Target, a cupin domain protein from Hyphomicrobiales annotated as an (S)-ureidoglycine aminohydrolase: MKSPTTKPRQKDIMTMQSDRSFQTDRIQRDRVTPDAQRKIASWTKWEANATEPFEIHYDRAVSFCVMEGRAKIAFTDGTSLDVQKDDFVTIKPDIKGVWTVIEPITNLYMYHDTGAPA

Starting antibody Fv: VH: QVQLVQSGAEVKKPGSSVKVSCKASGYAYPFSTSHWVRQAPGQGLEWIGWIFFPSDTTEYNEKFKGKATITADESTNTAYMELSSLRSEDTAVYYCARRELLEQEFYWGQGTLVTVSS VL: DIQMTQSPSTLSASVGDRVTITCRSSQSLSFKFIPRSFEWYQQKPGKAPKLLIYKTDYRESGVPARFSGSGSGTEFTLTISSLQPDDFATYYCFQSFVYPRTFGQGTKVEVK

Predicted complex (target, then binder):
Amino acid sequence: MKSPTTKPRQKDIMTMQSDRSFQTDRIQRDRVTPDAQRKIASWTKWEANATEPFEIHYDRAVSFCVMEGRAKIAFTDGTSLDVQKDDFVTIKPDIKGVWTVIEPITNLYMYHDTGAPA
Amino acid sequence: QVQLVQSGAEVKKPGSSVKVSCKASGYAYPFSTSHWVRQAPGQGLEWIGWIFFPSDTTEYNEKFKGKATITADESTNTAYMELSSLRSEDTAVYYCARRELLEQEFYWGQGTLVTVSS
Amino acid sequence: DIQMTQSPSTLSASVGDRVTITCRSSQSLSFKFIPRSFEWYQQKPGKAPKLLIYKTDYRESGVPARFSGSGSGTEFTLTISSLQPDDFATYYCFQSFVYPRTFGQGTKVEVK
Repeated sequence: MKSPTTKPRQKDIMTMQSDRSFQTDRIQRDRVTPDAQRKIASWTKWEANATEPFEIHYDRAVSFCVMEGRAKIAFTDGTSLDVQKDDFVTIKPDIKGVWTVIEPITNLYMYHDTGAPA
Repeated sequence: QVQLVQSGAEVKKPGSSVKVSCKASGYAYPFSTSHWVRQAPGQGLEWIGWIFFPSDTTEYNEKFKGKATITADESTNTAYMELSSLRSEDTAVYYCARRELLEQEFYWGQGTLVTVSS
Repeated sequence: DIQMTQSPSTLSASVGDRVTITCRSSQSLSFKFIPRSFEWYQQKPGKAPKLLIYKTDYRESGVPARFSGSGSGTEFTLTISSLQPDDFATYYCFQSFVYPRTFGQGTKVEVK
């Protein structure tokens, strides 16, 4: 005799808060993987206190991992993103993001083109 | 050039509330913050808080949490500040200031005198 | 809260004088990314404040070259190289390094 099947209930949607995956045409957020953890150790550090909103123009692709802190990012394509510890984010070029740092943040980041300024 | 026009002076009794408006005339860049600052008679300037128009994200000086409520209506380019439970110490000129995230654009309203007396 | 203490509180000066106003913070304003950082404002009676200097030493558009800012850590200065009649006003420093954002108590520059 097999166990009865259980259909998912809408009430359980609240437990999905631990799923940090998010993707649009230009923006991807995932939980940092063990392989990425090793790679980002050599990336450039960026630190900020809690801030008012400020704008960044992304004319190159960038990836970053949040090591501590929390921020919100509003992109000019209408996308909104929260970032927190262990989020790994990649942003494709030709978009602007408006950052608000909510809790003092430390990111490790790398821009993904090799066209260093001459 | 954008001008910020604030609502007129108010005379209020202790225990009442007041809502000050701050409207941008002409075109106003939507990626903007509105700040509120007060100045008691003969005193210096005191920062109250800000609101970011696209997301309604706010930040307050802890001193004014529970006293001031900052809101915005992006469709009318208007910021509001409501002061509750007014006391005579709340007598001041209240200024709004709008910073467009293009750092060259920072506008101040003319100020609104709120007088609290029995 | 970071206290911003200006000195002097009042300054008597004549047209043509070099004027220096100092603002000291109760904590070092150490560098992390800060969009506005440290600012100076001018205010005349009955008028809204006017931004003069942002990011410590950048002049706002339309501000005369006689105004300059400098500083780091706990000490910041506003200098007016040759005081003009339009410069008699009250000056405020402002920090946005940490919350709450705070102004100095003001420095009134008045006719000697």

The site centers on the target's strand and loop residues from Trp46 to Glu55, together with Val98 and Thr100. Antibody residues are numbered sequentially along VH and VL. All structures here are computed, as is every judgment of whether a mutation strengthens, weakens or maintains binding. Each trial is compared with the reference, the best design up to that point.

## Trial 1: VL 36

What does VL Arg36→Lys do in CDR-L1?

Result: It underperforms in silico by a wide margin. Arginine forms a salt bridge with target Glu52, whereas the lysine variant cannot be placed reliably. Since the charge is retained, arginine's reach and broad hydrogen-bonding tip probably matter.

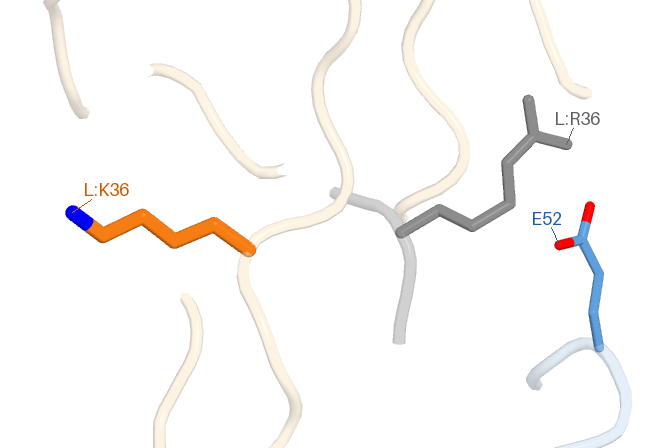
VL Arg36→Lys by target Glu52, with the variant overlaid on the reference pose (old side chain gray, new orange, target blue). The close-ups each come from a single predicted structure, whose polar contacts are dashed; some don't hold up in repeat predictions, and the text doesn't count them.

## Trial 2: VL 35

How does VL Pro35→Leu fare in CDR-L1?

Result: The variant badly underperforms in silico. Proline rests against target Thr51 and Phe54, and with leucine the pose is uncertain. The compact ring may both fit this spot and hold the loop in shape.

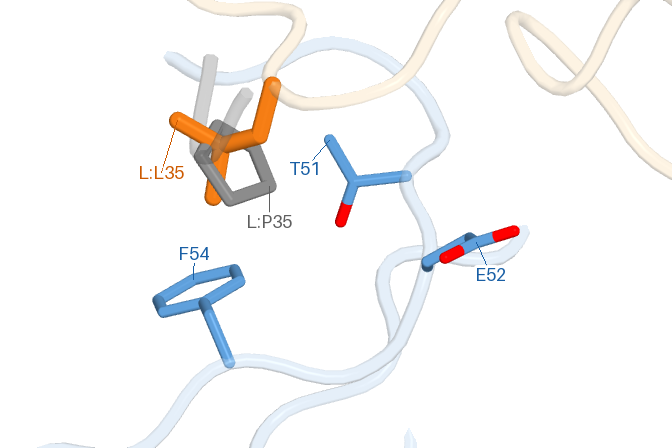
VL Pro35→Leu with target Thr51, Glu52 and Phe54.

## Trial 3: VL 33

What follows from VL Phe33→Met in CDR-L1?

Result: Methionine underperforms in silico. Phenylalanine lies against target Trp46, Ala48 and Phe54, while its backbone hydrogen-bonds to that of target Glu47. The variant has no dependable pose, but a flexible chain plausibly suits this aromatic patch less well than a flat ring.

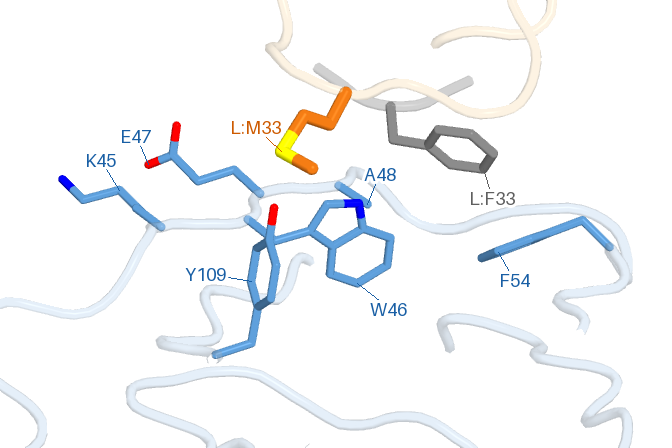
VL Phe33→Met with target residues including Trp46, Glu47, Ala48 and Phe54.

## Trial 4: VL 101

What is the effect of VL Arg101→Leu in CDR-L3?

Result: It outperforms the reference in silico and is carried forward. Arginine makes a salt bridge with target Glu52 and a hydrogen bond to the target Ala50 backbone; leucine only grazes Glu52. Elsewhere, VH Phe31, Phe52 and Leu102 gain target Phe75, Ala74 and Glu55 respectively, while VH Tyr29, Thr33 and Leu101 lose target Glu55, Pro53 and Phe54. With VL Arg36 already paired to Glu52, a second arginine may cost more to bury than it returns.

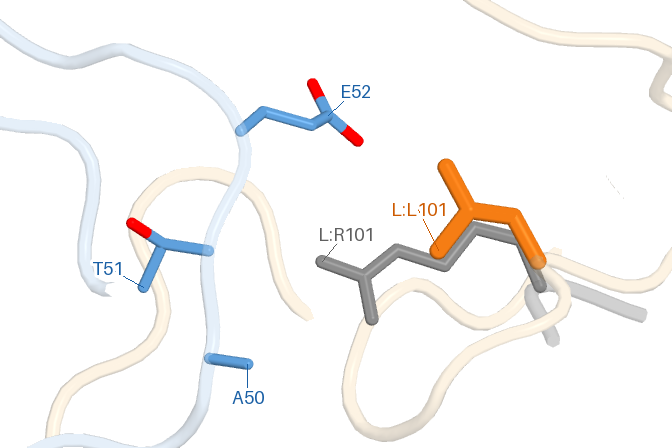
VL Arg101→Leu with target Ala50, Thr51 and Glu52.

## Trial 5: VH 52

What happens with VH Phe52→Ser in CDR-H2?

Result: In silico, serine underperforms heavily. The ring covers target Pro53, Ala74 and Val98, but serine reaches only Pro53, probably leaving a nonpolar surface unfilled. VH Phe31 also loses target Phe75, and VL Phe33 loses target Phe54.

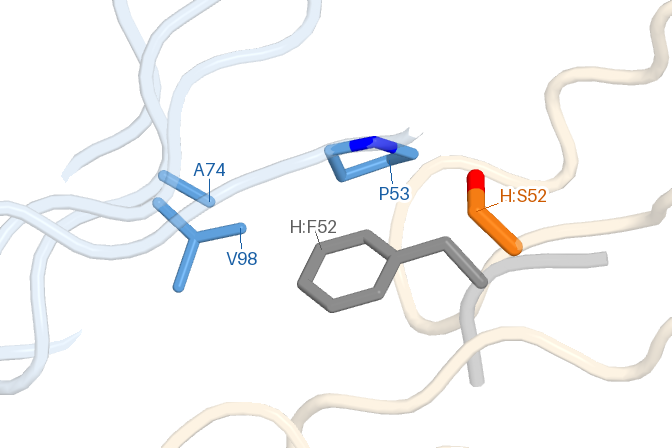
VH Phe52→Ser with target Pro53, Ala74 and Val98.

## Trial 6: VL 30

How does VL Ser30→Glu compare in CDR-L1?

Result: This mutation underperforms in silico. Neither residue holds a steady contact with the target. VL Pro35 loses target Thr51, yet several VH contacts return, so the contacts offer no clear explanation.

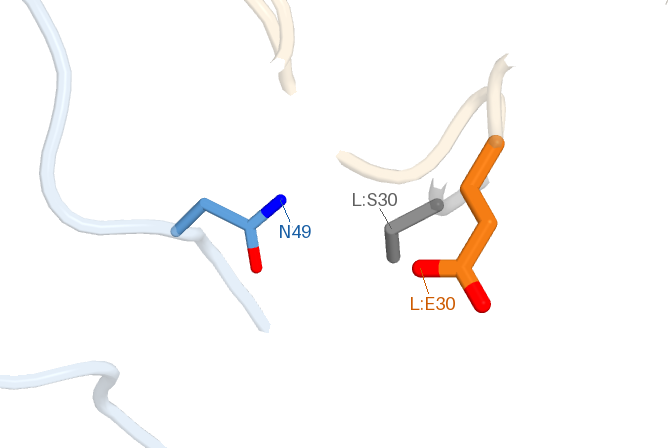
VL Ser30→Glu with target Asn49.

## Trial 7: VH 30

What does VH Pro30→Thr do in CDR-H1?

Result: Threonine outperforms proline in silico, and the variant becomes the reference. Neither engages the target steadily. However, VH Thr33 regains target Pro53, and VH Leu102 trades target Glu55 for Thr76. The benefit is presumably indirect, perhaps because the loop settles differently without proline's backbone constraint.

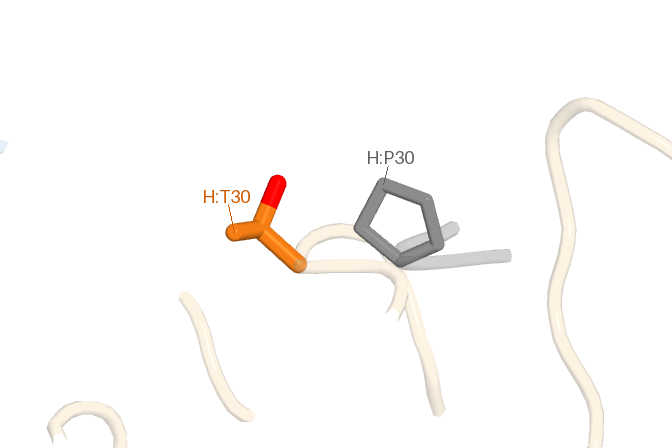
VH Pro30→Thr, with no target residue close enough to be drawn.

## Trial 8: VL 33

How does VL Phe33→Leu fare in CDR-L1?

Result: The leucine variant underperforms in silico. It keeps target Trp46 but gives up Ala48, Phe54 and the backbone bond to Glu47. Neighboring VL Lys32 also lets go of target Glu47 and Ala48, although VL Ser96 and VH Arg99 find new contacts. As with methionine, being hydrophobic seems insufficient without the ring's shape.

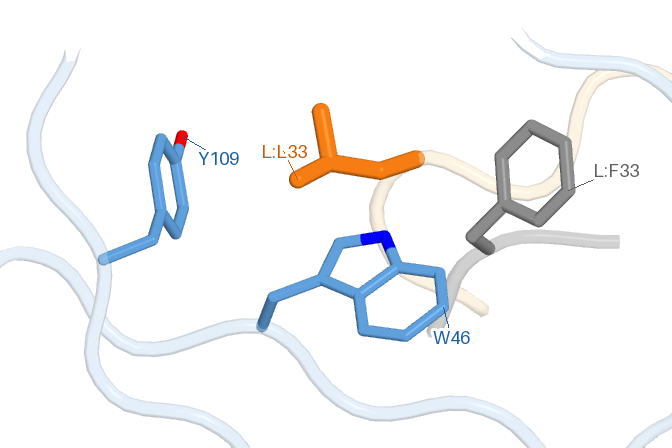
VL Phe33→Leu by target Trp46 and Tyr109, with the reference binder overlaid on the new pose.

## Trial 9: VH 101

What follows from VH Leu101→Phe in CDR-H3?

Result: It underperforms in silico, and severely. Leucine nestles against target Pro53 and Val98, while phenylalanine leaves the binding pose unresolved. The space may be too tight for a rigid ring.

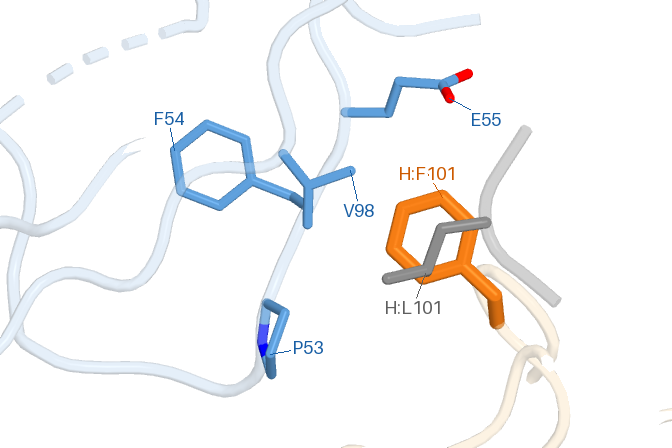
VH Leu101→Phe with target Pro53, Phe54, Glu55 and Val98.

## Trial 10: VH 102

What is the effect of VH Leu102→Phe in CDR-H3?

Result: The variant outperforms in silico and takes over as the reference. Leucine touches target Thr76 and Lys96. Phenylalanine keeps these and extends to target Glu55, His57, Gly97 and Val98. There appears to be room here for a broad ring, helped by glycine's lack of a side chain, so the same substitution can behave very differently at adjacent positions.

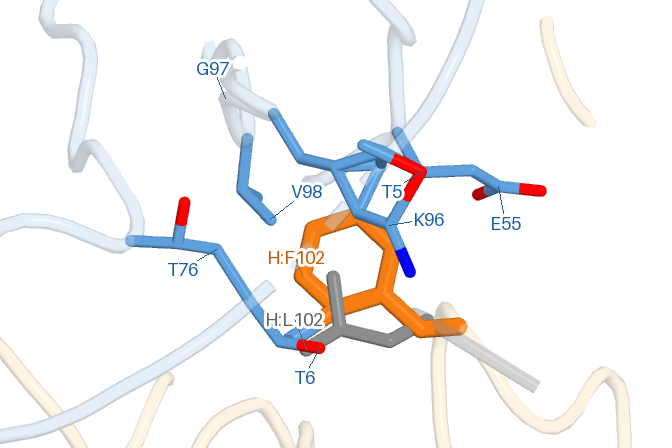
VH Leu102→Phe with target residues including Glu55, Thr76, Lys96, Gly97 and Val98.

## Trial 11: VL 99

What happens with VL Tyr99→Asn in CDR-L3?

Result: The two designs perform about equally in silico, so the reference stands. Tyrosine leans on target Ala50 and hydrogen-bonds to the backbone of Thr51 and Glu52. Asparagine instead touches Thr51 and bonds backbone to backbone with Ala50. The pose shifts: VH Arg99 gains a salt bridge with target Glu52, while VL Phe33 loses its bond to target Glu47. These exchanges may roughly cancel.

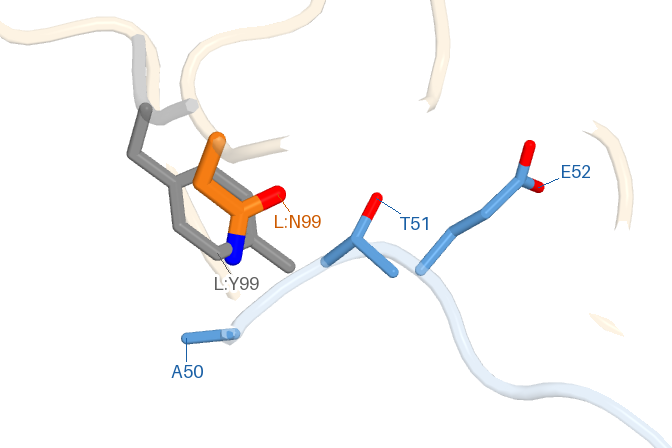
VL Tyr99→Asn with target Ala50, Thr51 and Glu52.

## Trial 12: VL 33

How does VL Phe33→Asn compare in CDR-L1?

Result: Asparagine underperforms sharply in silico. Of phenylalanine's partners on the target, only Trp46 remains. The pose moves, and new salt bridges from VH Arg99 to target Glu52 and VL Arg36 to target Glu55 do not make up the loss. Lacking both the ring and its nonpolar character probably explains why this setback exceeds those with methionine and leucine.

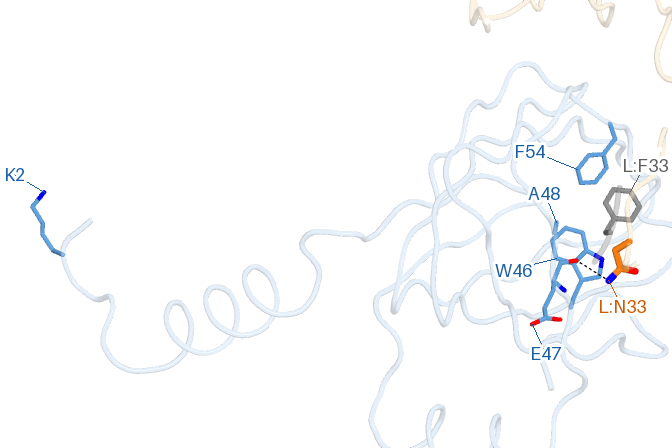
VL Phe33→Asn with target residues including Trp46, Glu47, Ala48 and Phe54.

## Trial 13: VH 31

What does VH Phe31→Gln do in CDR-H1?

Result: In silico, it underperforms by a long way. Phenylalanine sits against target Ala74, Phe75, Thr76 and Val98, and no trustworthy pose emerges with glutamine. A flexible amide is likely a poor match for this largely nonpolar patch.

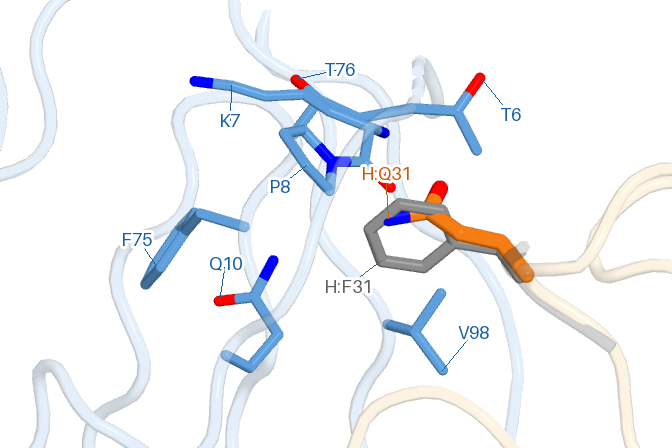
VH Phe31→Gln by target residues including Phe75, Thr76 and Val98, with the variant overlaid on the reference pose.

## Trial 14: VH 55

How does VH Ser55→Glu fare in CDR-H2?

Result: Performance in silico is essentially unchanged, and serine stays. Serine just brushes target Lys11, whereas glutamate forms a salt bridge with target Lys72, touches Ala74 and hydrogen-bonds to Ser80. These polar bonds may merely repay the cost of pulling charged groups away from water.

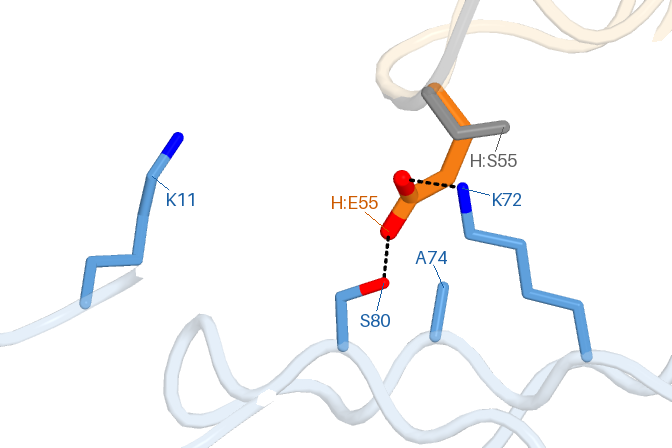
VH Ser55→Glu with target Lys11, Lys72, Ala74 and Ser80.

## Trial 15: VH 101

What follows from VH Leu101→Asp in CDR-H3?

Result: The mutation greatly underperforms in silico. Leucine's hold on target Pro53 and Val98 disappears, and aspartate finds no lasting partner. The pose shifts, and although VH Arg99 pairs with target Glu52, VH Phe31 loses target Ala74, Phe75 and Thr76. A negative charge is probably unwelcome on this nonpolar spot near target Glu55. Taken with the phenylalanine trial, this suggests that both size and hydrophobicity matter.

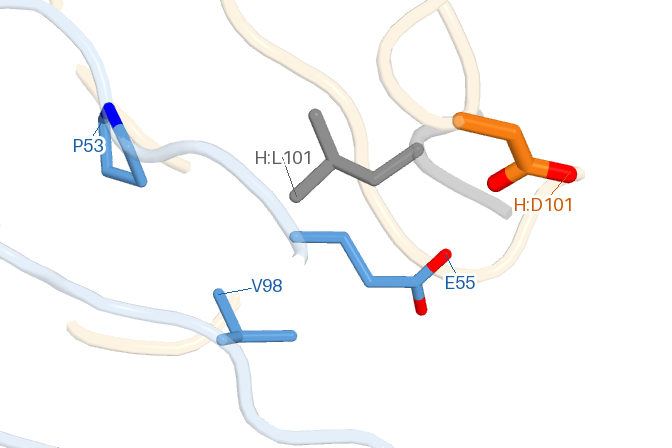
VH Leu101→Asp with target Pro53, Glu55 and Val98.

## Trial 16: VH 53

What is the effect of VH Phe53→Leu in CDR-H2?

Result: Leucine roughly matches the reference in silico and is not adopted. Neither side chain makes steady contact with the target, which likely explains why this ring is dispensable while adjacent VH Phe52 appears important.

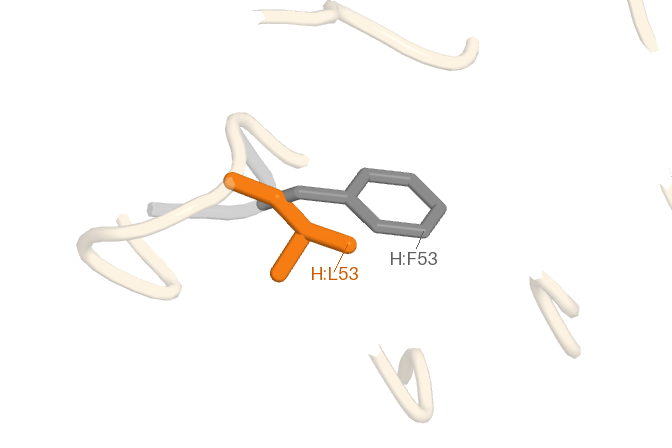
VH Phe53→Leu, with no target residue close enough to be drawn.

## Trial 17: VL 99

What happens with VL Tyr99→Lys in CDR-L3?

Result: The variant is about level with the reference in silico, and tyrosine is kept. Lysine gives up tyrosine's hydrogen bonds to the backbone of target Thr51 and Glu52, and only skims Ala50 and Thr51. In the shifted pose, VH Ser55, Thr57 and Arg99 gain target Lys72, Thr100 and Glu52 respectively, while CDR-L1 loses contacts with target Ala48 and Thr51. As with asparagine, repositioning seems to compensate.

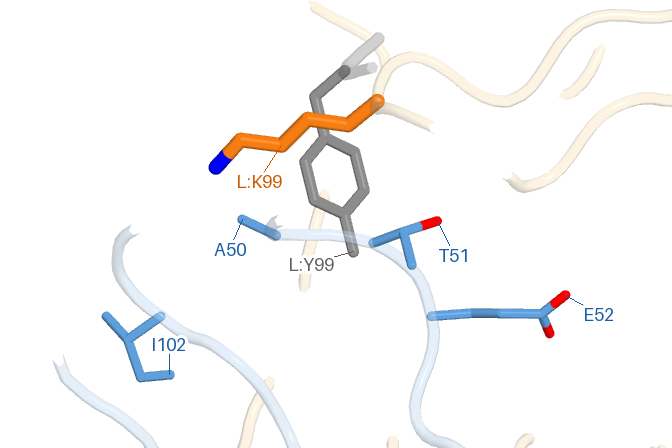
VL Tyr99→Lys with target Ala50, Thr51, Glu52 and Ile102.

## What the target wants

The best design comes from trial 10 and carries VH Pro30→Thr / VH Leu102→Phe / VL Arg101→Leu. It far outperforms the starting Fv in silico, and its interface is predicted with confidence.

Final sequence: VH: QVQLVQSGAEVKKPGSSVKVSCKASGYAYTFSTSHWVRQAPGQGLEWIGWIFFPSDTTEYNEKFKGKATITADESTNTAYMELSSLRSEDTAVYYCARRELFEQEFYWGQGTLVTVSS VL: DIQMTQSPSTLSASVGDRVTITCRSSQSLSFKFIPRSFEWYQQKPGKAPKLLIYKTDYRESGVPARFSGSGSGTEFTLTISSLQPDDFATYYCFQSFVYPLTFGQGTKVEVK

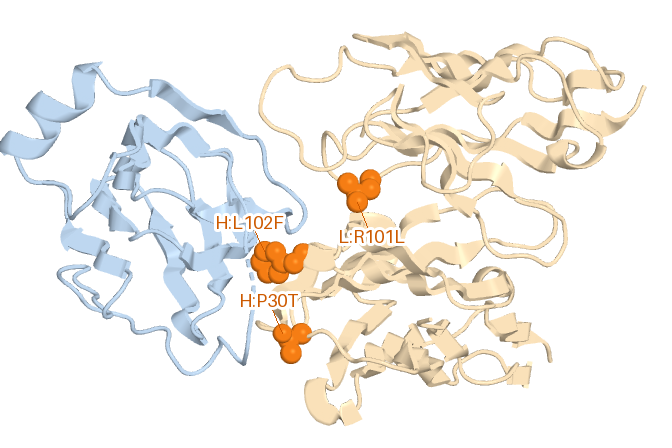
The whole final complex, with the target pale blue, the binder pale orange and side chains that differ from the start as orange spheres.

The predictions favor well-fitted nonpolar side chains around target Val98: phenylalanine at VH 31 and VH 52 toward target Ala74, leucine at VH 101 against target Pro53, and phenylalanine at VH 102 across target Lys96 and Gly97. On the VL side, they favor phenylalanine at 33 against target Trp46, Ala48 and Phe54, with proline at 35.

Target Glu52 is best served in these models by arginine at VL 36, with leucine rather than another arginine at VL 101. VH His35 and Trp50 also engage it, and VH Asp56 pairs with target Lys11, but those positions are untested. Away from direct contact, threonine is preferred to proline at VH 30. VH 53, VH 55 and VL 99 tolerate the substitutions tried without gaining from them.

The predictions argue against polar residues at VH 31, 52 and 101 or VL 33, a ring at VH 101, and aliphatic substitutes at VL 33. They also disfavor leucine at VL 35, lysine at VL 36 and glutamate at VL 30. An added salt bridge does not by itself mean stronger predicted binding.